A phenylalanine in a surface loop, flanked by charged residues, is the landmark of this site on the sensor histidine kinase RcsC from Burkholderiaceae. The binder is a nanobody, and both chains are numbered sequentially, not by an antibody scheme. Every structure and outcome here comes from computation rather than measurement.

The target, possibly a single domain of the protein: MKVLLVDDYSATTDLLADVACSMGHAVTKAYCGADALVAAGGDGAFDFILVDIGLPDINGHELCLRLRASEKYASRRIFSMTAYDDVRERFDMSCFDGQLVKPLSLEQFESLLSD

The starting nanobody: QVQLQESGGGLVQAGSSLRLACAATGSGLNILDMGWYRQAPGKQRGMVAIIKDDGRTIYADSVKGRFTISRDNAKNTVYLQMNSLKPEDTATYYCHADILFDYGGGYLALNYWGQGTQVTVSS

Predicted starting complex, target first:
């Protein structure tokens, strides 16, 4: 799969990218919402996008809404990375297909990428 | 697996009321949010109302004071009471649930959608 990982915390982003690459996926990293939008607007479409809610420039929820506004990403798989307390408190997370809840499980991340 | 089943849609005249219901199939579900979204032809799907497992609610501005969302946690069911219906309320109404799963090594919340029920309000 063609995978986009969006997280400003490079240690997490780099680890997840290494795992996804080891599974045979083509991985692009973005460390903010602006870079994610540039990457998503490029050639082709990502099959799977993982977005941290707490991005430095725009909220990851806002990023998801912008991606969904295009026909290119209307039906593509977009998941958030969300802190447990935020999962229980946030409203209207329906633009995501789901939320990978922090602290992260590599097993769950791998499962999401395995079809 | 989890399925959402909507009911209660129909064709009514302006000023009428309808009550939508949606049940999630499954046992032991940890359903965080249940809600209603709607989509009219040529428009994006939009939030109508959401209710959390603790009873907190939000509503779209266009339905405040006319629509009431409620939830029966024992039945995994959400309701939408729609009063003073207007032609602008005409849409397909979709049930939504955000369900939290414990996978031993972590948590995953998944969004589920119903198939939709048509509400048509004639002038």
């Amino acid at each position: 799969m063609k995978v986009l990982l969006v997280d400003d915390y490079s240690a997490t982003t780099d680890l997840l990218a290494d795992v996804a690459c080891s599974m045979g996926h083509a991985v692009t990293k973005a460390y903010c919402g602006a870079d994610a939008l540039v990457a998503a607007g490029g050639d082709g479409a990502f099959d799977f996008i993982l977005v941290d809610i707490g991005l430095p420039d725009i909220n990851g929820h806002e990023l998801c809404l912008r991606l969904r506004a295009s026909e290119k990403y209307a039906s593509r798989r977009i998941f958030s990375m969300t802190a447990y307390d935020d999962v229980r408190e946030r409203f209207d997370m329906s633009c995501f297909d789901g939320q990978l809840v922090k602290p992260l499980s590599l097993e769950q991340f791998e499962s999401l990428l395995s079809d | 697996q989890v399925q959402l089943q909507e009911s209660g849609g129909g064709l009514v005249q302006a000023g009428s009321s309808l009550r939508l219901a949606c049940a999630a199939t499954g046992s032991g579900l940890n359903i965080l949010d249940m809600g209603w979204y709607r989509q009219a032809p040529g428009k994006q799907r939009g939030m109508v109302a959401i209710i959390k497992d603790d009873g907190r609610t939000i509503y779209a501005d266009s339905v405040k004071g006319r629509f009431t969302i409620s939830r029966d946690n024992a039945k995994n069911t959400v309701y939408l009471q729609m009063n003073s219906l207007k032609p602008e309320d005409t849409a397909t109404y979709y049930c939504h649930a955000d369900i939290l799963f414990d996978y031993g090594g972590g948590y995953l919340a998944l969004n589920y959608w119903g198939q939709g029920t048509q509400v048509t309000v004639s002038s």

That phenylalanine is target F91, which meets the binder's CDR2. Framework residues reach target D92 and S94, while CDR3 runs along the strand containing Q99 and V101 toward the helix bearing Q108. Each candidate is built on, and compared with, the best design so far, called the template.

The first candidate combines I58->W in CDR2 with L100->F in CDR3. Binder I58 rests against target F91, and L100 only grazes Y84, V87, R88 and V101. Predicted binding is essentially unchanged. W58 keeps the F91 contact and F100 settles against Y84 and V87, so aromatic rings seem to fit without adding much. Neither is kept.

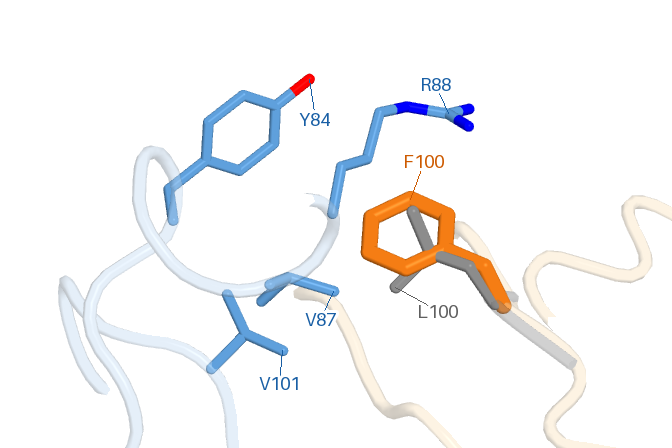
L100->F near target Y84, V87, R88 and V101, with the old side chain gray, the new one orange and target residues blue. Here and below, any dashes link polar atoms that lie close in one sampled model; only those that persist from model to model count as bonds in the text.

L110->K replaces a CDR3 leucine that leans on target F79. The prediction hardly moves, and the template stays. Lysine only brushes D97 and G98, suggesting that this particular F79 contact is dispensable.

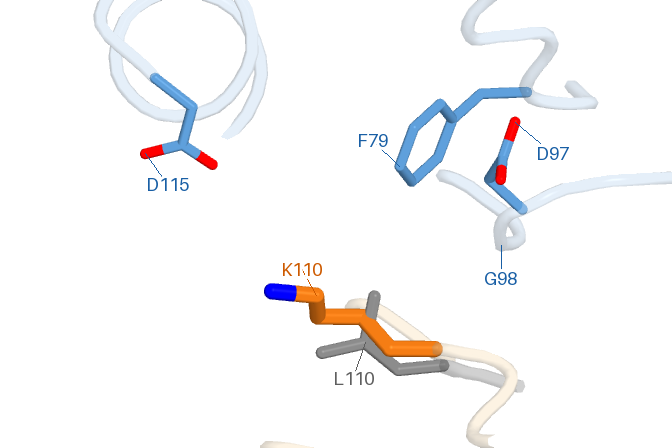
L110->K with target F79, D97, G98 and D115.

Next come Y107->L and L108->I in CDR3. Binder Y107 touches target Y84 and V101 and pairs its backbone with V101, while L108 lies against F79, L100 and L112. Predicted binding is improved, making this the template. Those contacts survive, and the backbones of binder L107 and G104 gain hydrogen bonds to target Q108. The loop may sit better against the helix, though neither mutation can be credited alone.

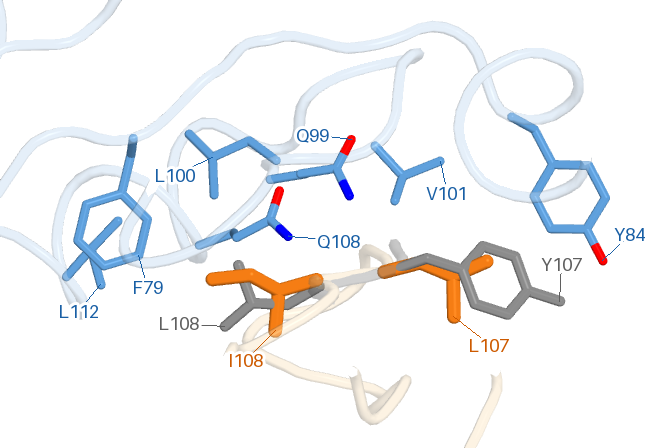
Y107->L and L108->I among target F79, Y84, V101 and L112.

Y103->G removes a CDR3 ring that contacts target Q108, S111 and L112, and L107->F enlarges the leucine beside Y84 and V101. The candidate comes out about level in the prediction and is set aside. F107 holds both neighbours, while G103 loses nearly all contact. Unless the effects cancel, the ring at 103 matters less than it appears to.

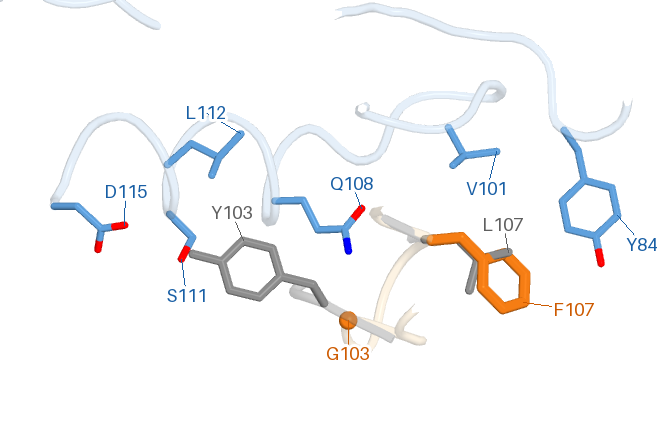
L107->F and Y103->G with target Y84, V101, Q108, S111 and L112.

D98->N takes the charge off a CDR3 aspartate that hydrogen-bonds to target Q99. The result is a predicted gain, and N98 joins the template. It scarcely reaches Q99, so contacts do not explain the gain. Possibly a negative charge is unwelcome near this acidic stretch of the target, which includes D97.

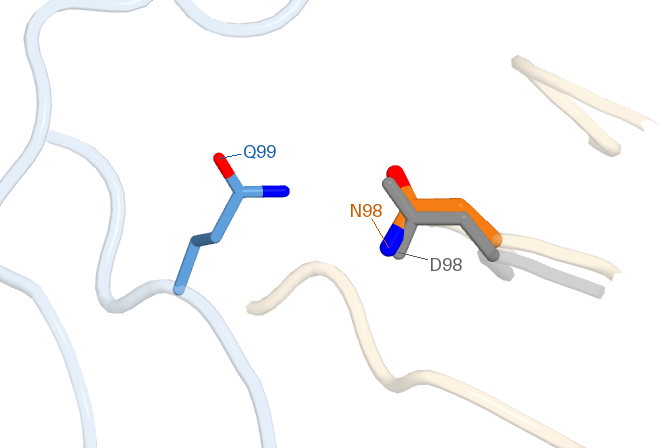
D98->N beside target Q99.

D53->P in CDR2 is paired with A109->D in CDR3. Binder D53 forms a salt bridge with target R88, and A109 makes a backbone hydrogen bond with Q99. A large predicted loss follows. D109 keeps that bond and bridges to R88 itself, but P53 holds nothing and binder I50 loses F91 and D92. Proline may distort CDR2, or the relocated charge may fit poorly.

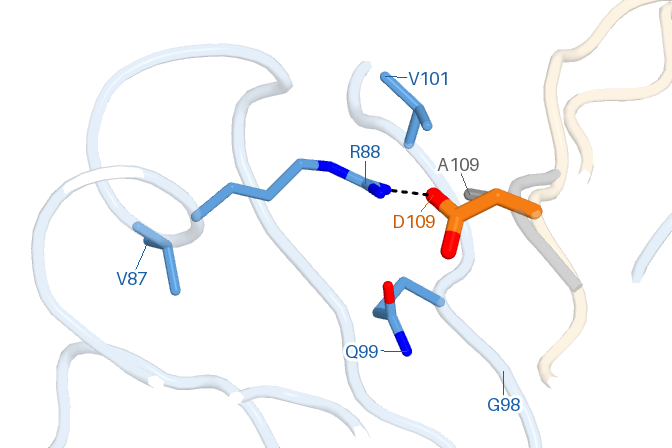
A109->D with target V87, R88, G98, Q99 and V101.

R56->Y and N111->D alter polar residues in CDR2 and CDR3. Binder R56 bridges to target E89 and bonds to the R88 backbone, while N111 bonds to the backbones of M93, F96 and D97. Predicted binding is sharply reduced. The complex cannot be modelled reliably, so any reason is tentative. Tyrosine cannot form the salt bridge, and aspartate lacks the amide that donates hydrogen bonds to backbone carbonyls.

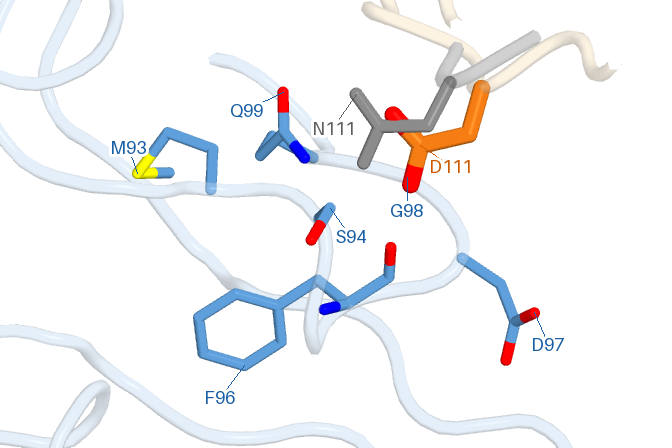
N111->D with target M93, S94, F96 and D97.

Y103->W enlarges the ring along target Q108, S111 and L112, while I108->A trims the side chain against F79, L100 and L112. This candidate comes out ahead in the prediction and becomes the template. W103 lies against Q108 and L112 and hydrogen-bonds to S111, while A108 makes only light contact. Less bulk at 108 may let the loop settle, but the two effects are not separated here.

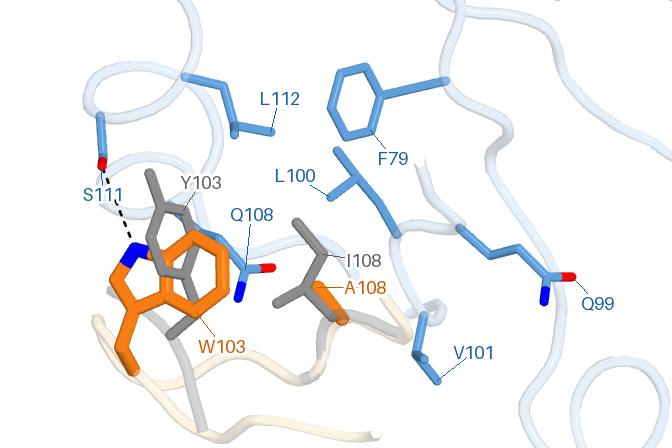
Y103->W and I108->A with target F79, L100, Q108, S111 and L112.

Back in CDR2, K52->Y comes with D53->Q. Binder K52 bonds to the backbones of target R88 and R90 and lies along E89 and F91, and D53 bridges to R88. The pair is expected to hurt badly. Y52 retains only the R90 bond, and Q53 loses the salt bridge, which suggests that the original charges suit this end of the helix.

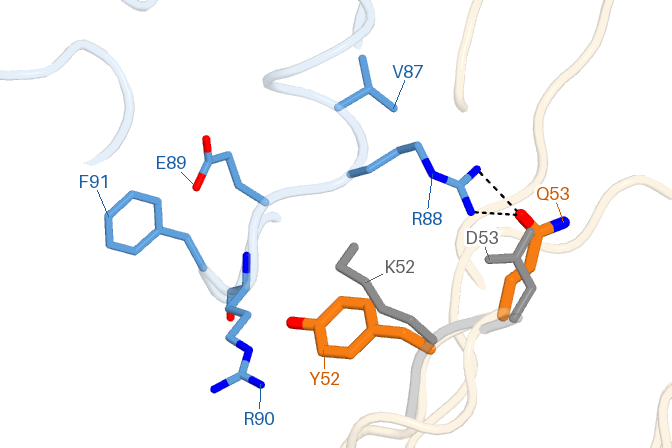
K52->Y and D53->Q facing target R88, E89, R90 and F91.

W103->Q replaces the ring on the target's Q108 helix, and G106->R replaces a CDR3 glycine whose backbone bonds to Q108. Predicted binding is reduced. Q103 finds no lasting partner, while R106 rests on S105 and Q108. Since position 103 has already tolerated glycine, the arginine is the likelier cause.

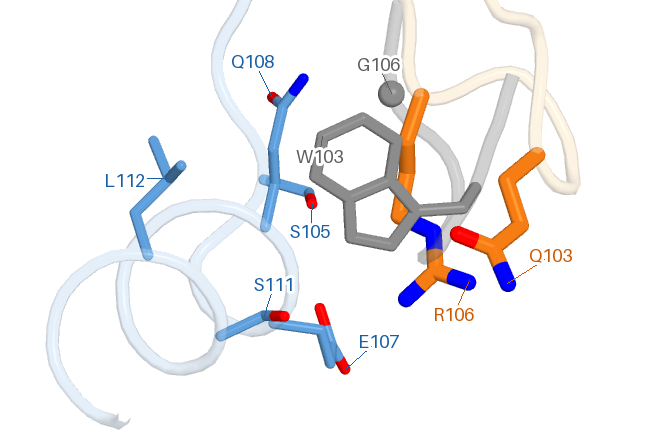
G106->R and W103->Q with target S105, Q108, S111 and L112.

L100->V shortens a binder leucine that skims target Y84 and V101, and G104->R changes a CDR3 glycine bonded through its backbone to S105. The candidate falls far behind in the prediction. V100 loses touch, although R104 gains a salt bridge with E107 and a hydrogen bond to S111. Binder N111 also loses its bond to M93, so a shift in CDR3 may outweigh the new contacts.

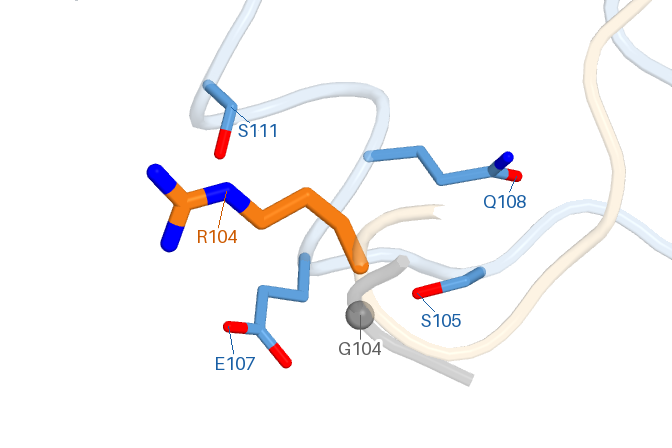
G104->R with target S105, E107, Q108 and S111.

T57->D in CDR2 and G105->A in CDR3 change residues that lightly touch target F91 and S105, respectively. There is a predicted loss. Both replacements remain marginal, but binder G104 and G106 lose their backbone bonds to the target. Even a methyl group may disturb this glycine-rich turn, though the new charge could also contribute.

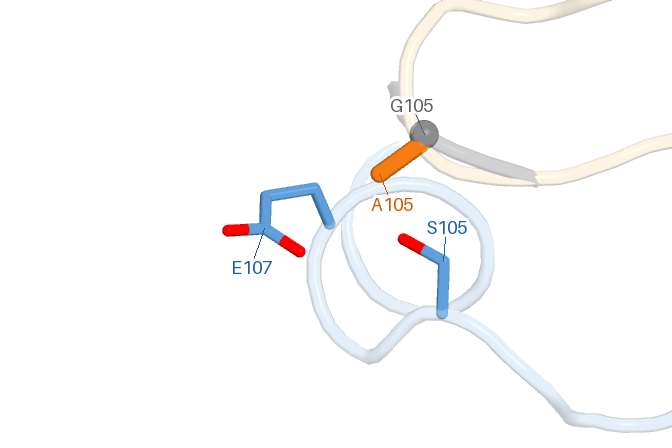
G105->A near target S105 and E107.

L107->F, at the leucine beside target Y84 and V101, is now combined with L110->G, at a leucine that just reaches F79, D97 and G98. Predicted binding drops steeply. F107 loses Y84, and G110 has no stable contact. Both positions tolerated changes in earlier templates, so glycine may be loosening the strand pairing, or phenylalanine may no longer fit.

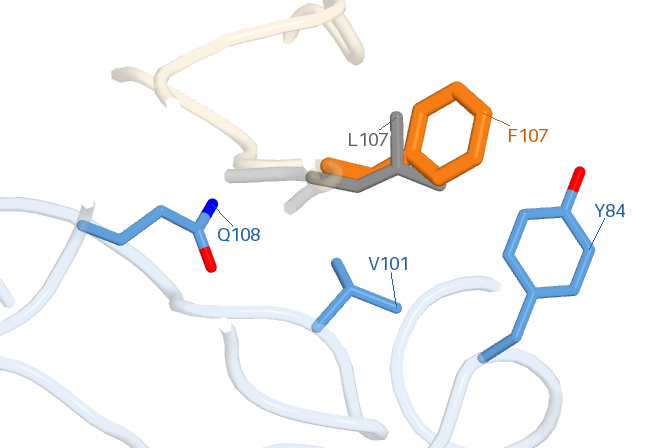
L107->F with target Y84, V101 and Q108.

N98->H changes the binder residue just within reach of target Q99, and G106->S the glycine bonded to Q108. Together they are expected to hurt considerably. H98 gains a hydrogen bond to Q99, but S106 loses the Q108 bond and binder N111 loses M93. Histidine may crowd the base of CDR3, or serine may strain its turn.

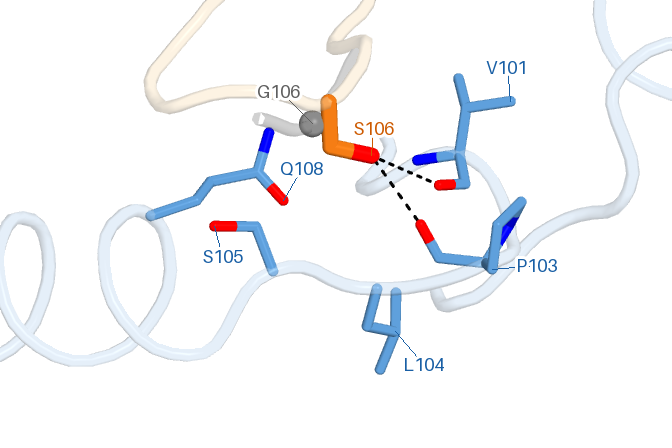
G106->S with target P103, L104, S105 and Q108.

I50->E puts a charge on the CDR2 residue against target F91 and D92, and G105->Y adds a ring to the glycine near S105. The candidate comes out behind in the prediction. E50 keeps F91 but loses D92, plausibly through repulsion. Y105 reaches E107 and Q108, yet its neighbouring glycines again lose their bonds.

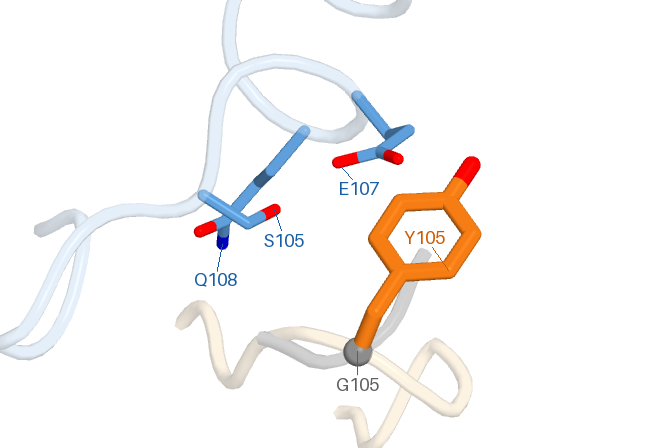
G105->Y with target S105, E107 and Q108.

A108->R lengthens a binder residue in light contact with target Q99, L100, V101 and Q108. Predicted binding is reduced. Arginine bonds to the Q108 backbone and bridges to D115, but that apparently fails to pay for a long, charged side chain in a largely hydrophobic spot.

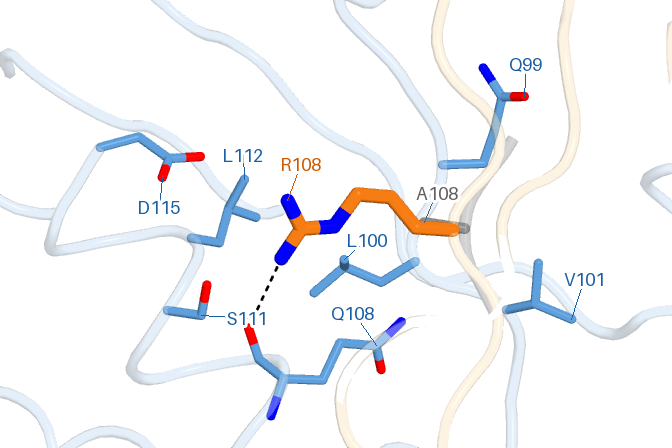
A108->R with target L100, V101, Q108, L112 and D115.

W103->L swaps out the ring that contacts target Q108, S111 and L112. Predicted binding is about unchanged, and the template stays. Leucine only grazes Q108, so those contacts seem to count for little. This hints that I108->A supplied the earlier gain.

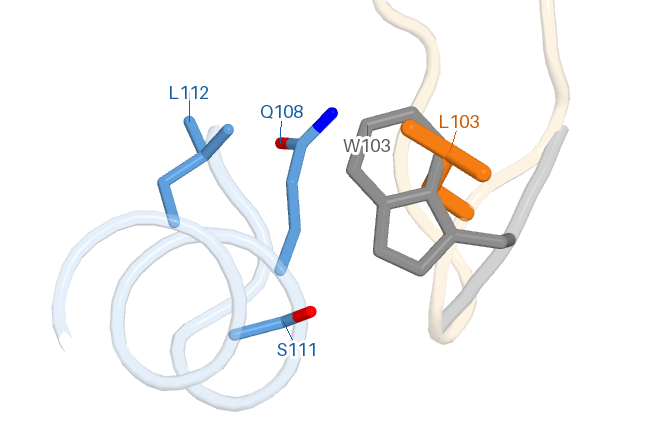
W103->L with target Q108, S111 and L112.

The best design overall carries D98->N, Y103->W, Y107->L and L108->A, the last by way of isoleucine. Its predicted binding is greatly improved over the start, and its interface is modelled with confidence.

Its sequence: QVQLQESGGGLVQAGSSLRLACAATGSGLNILDMGWYRQAPGKQRGMVAIIKDDGRTIYADSVKGRFTISRDNAKNTVYLQMNSLKPEDTATYYCHANILFDWGGGLAALNYWGQGTQVTVSS

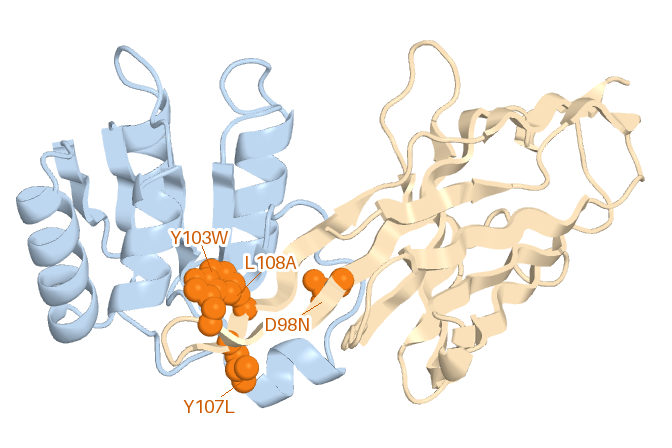
The final complex, with the target pale blue, the binder pale orange and side chains that differ from the start as orange spheres.

Around target R88 to D92, the predictions favor keeping binder K52, D53 and R56 for their charges and hydrogen bonds, with hydrophobic residues at 50 and 58 against F91. Framework Y37, M47 and W113 cover target D92 and S94. Along the target strand, they favor backbone pairing through binder 107, 109 and 111, with leucine at 107, asparagine at 98 and 111, and a small nonpolar residue at 108. Position 103 is permissive.

The predictions argue against arginine at binder 108 and, less firmly because the mutations came in pairs, against acids at 50 or 111, glycine at 110 and any side chain on glycines 104 to 106. New salt bridges repeatedly accompany predicted losses here, so preserving CDR3's shape appears to matter more than adding contacts.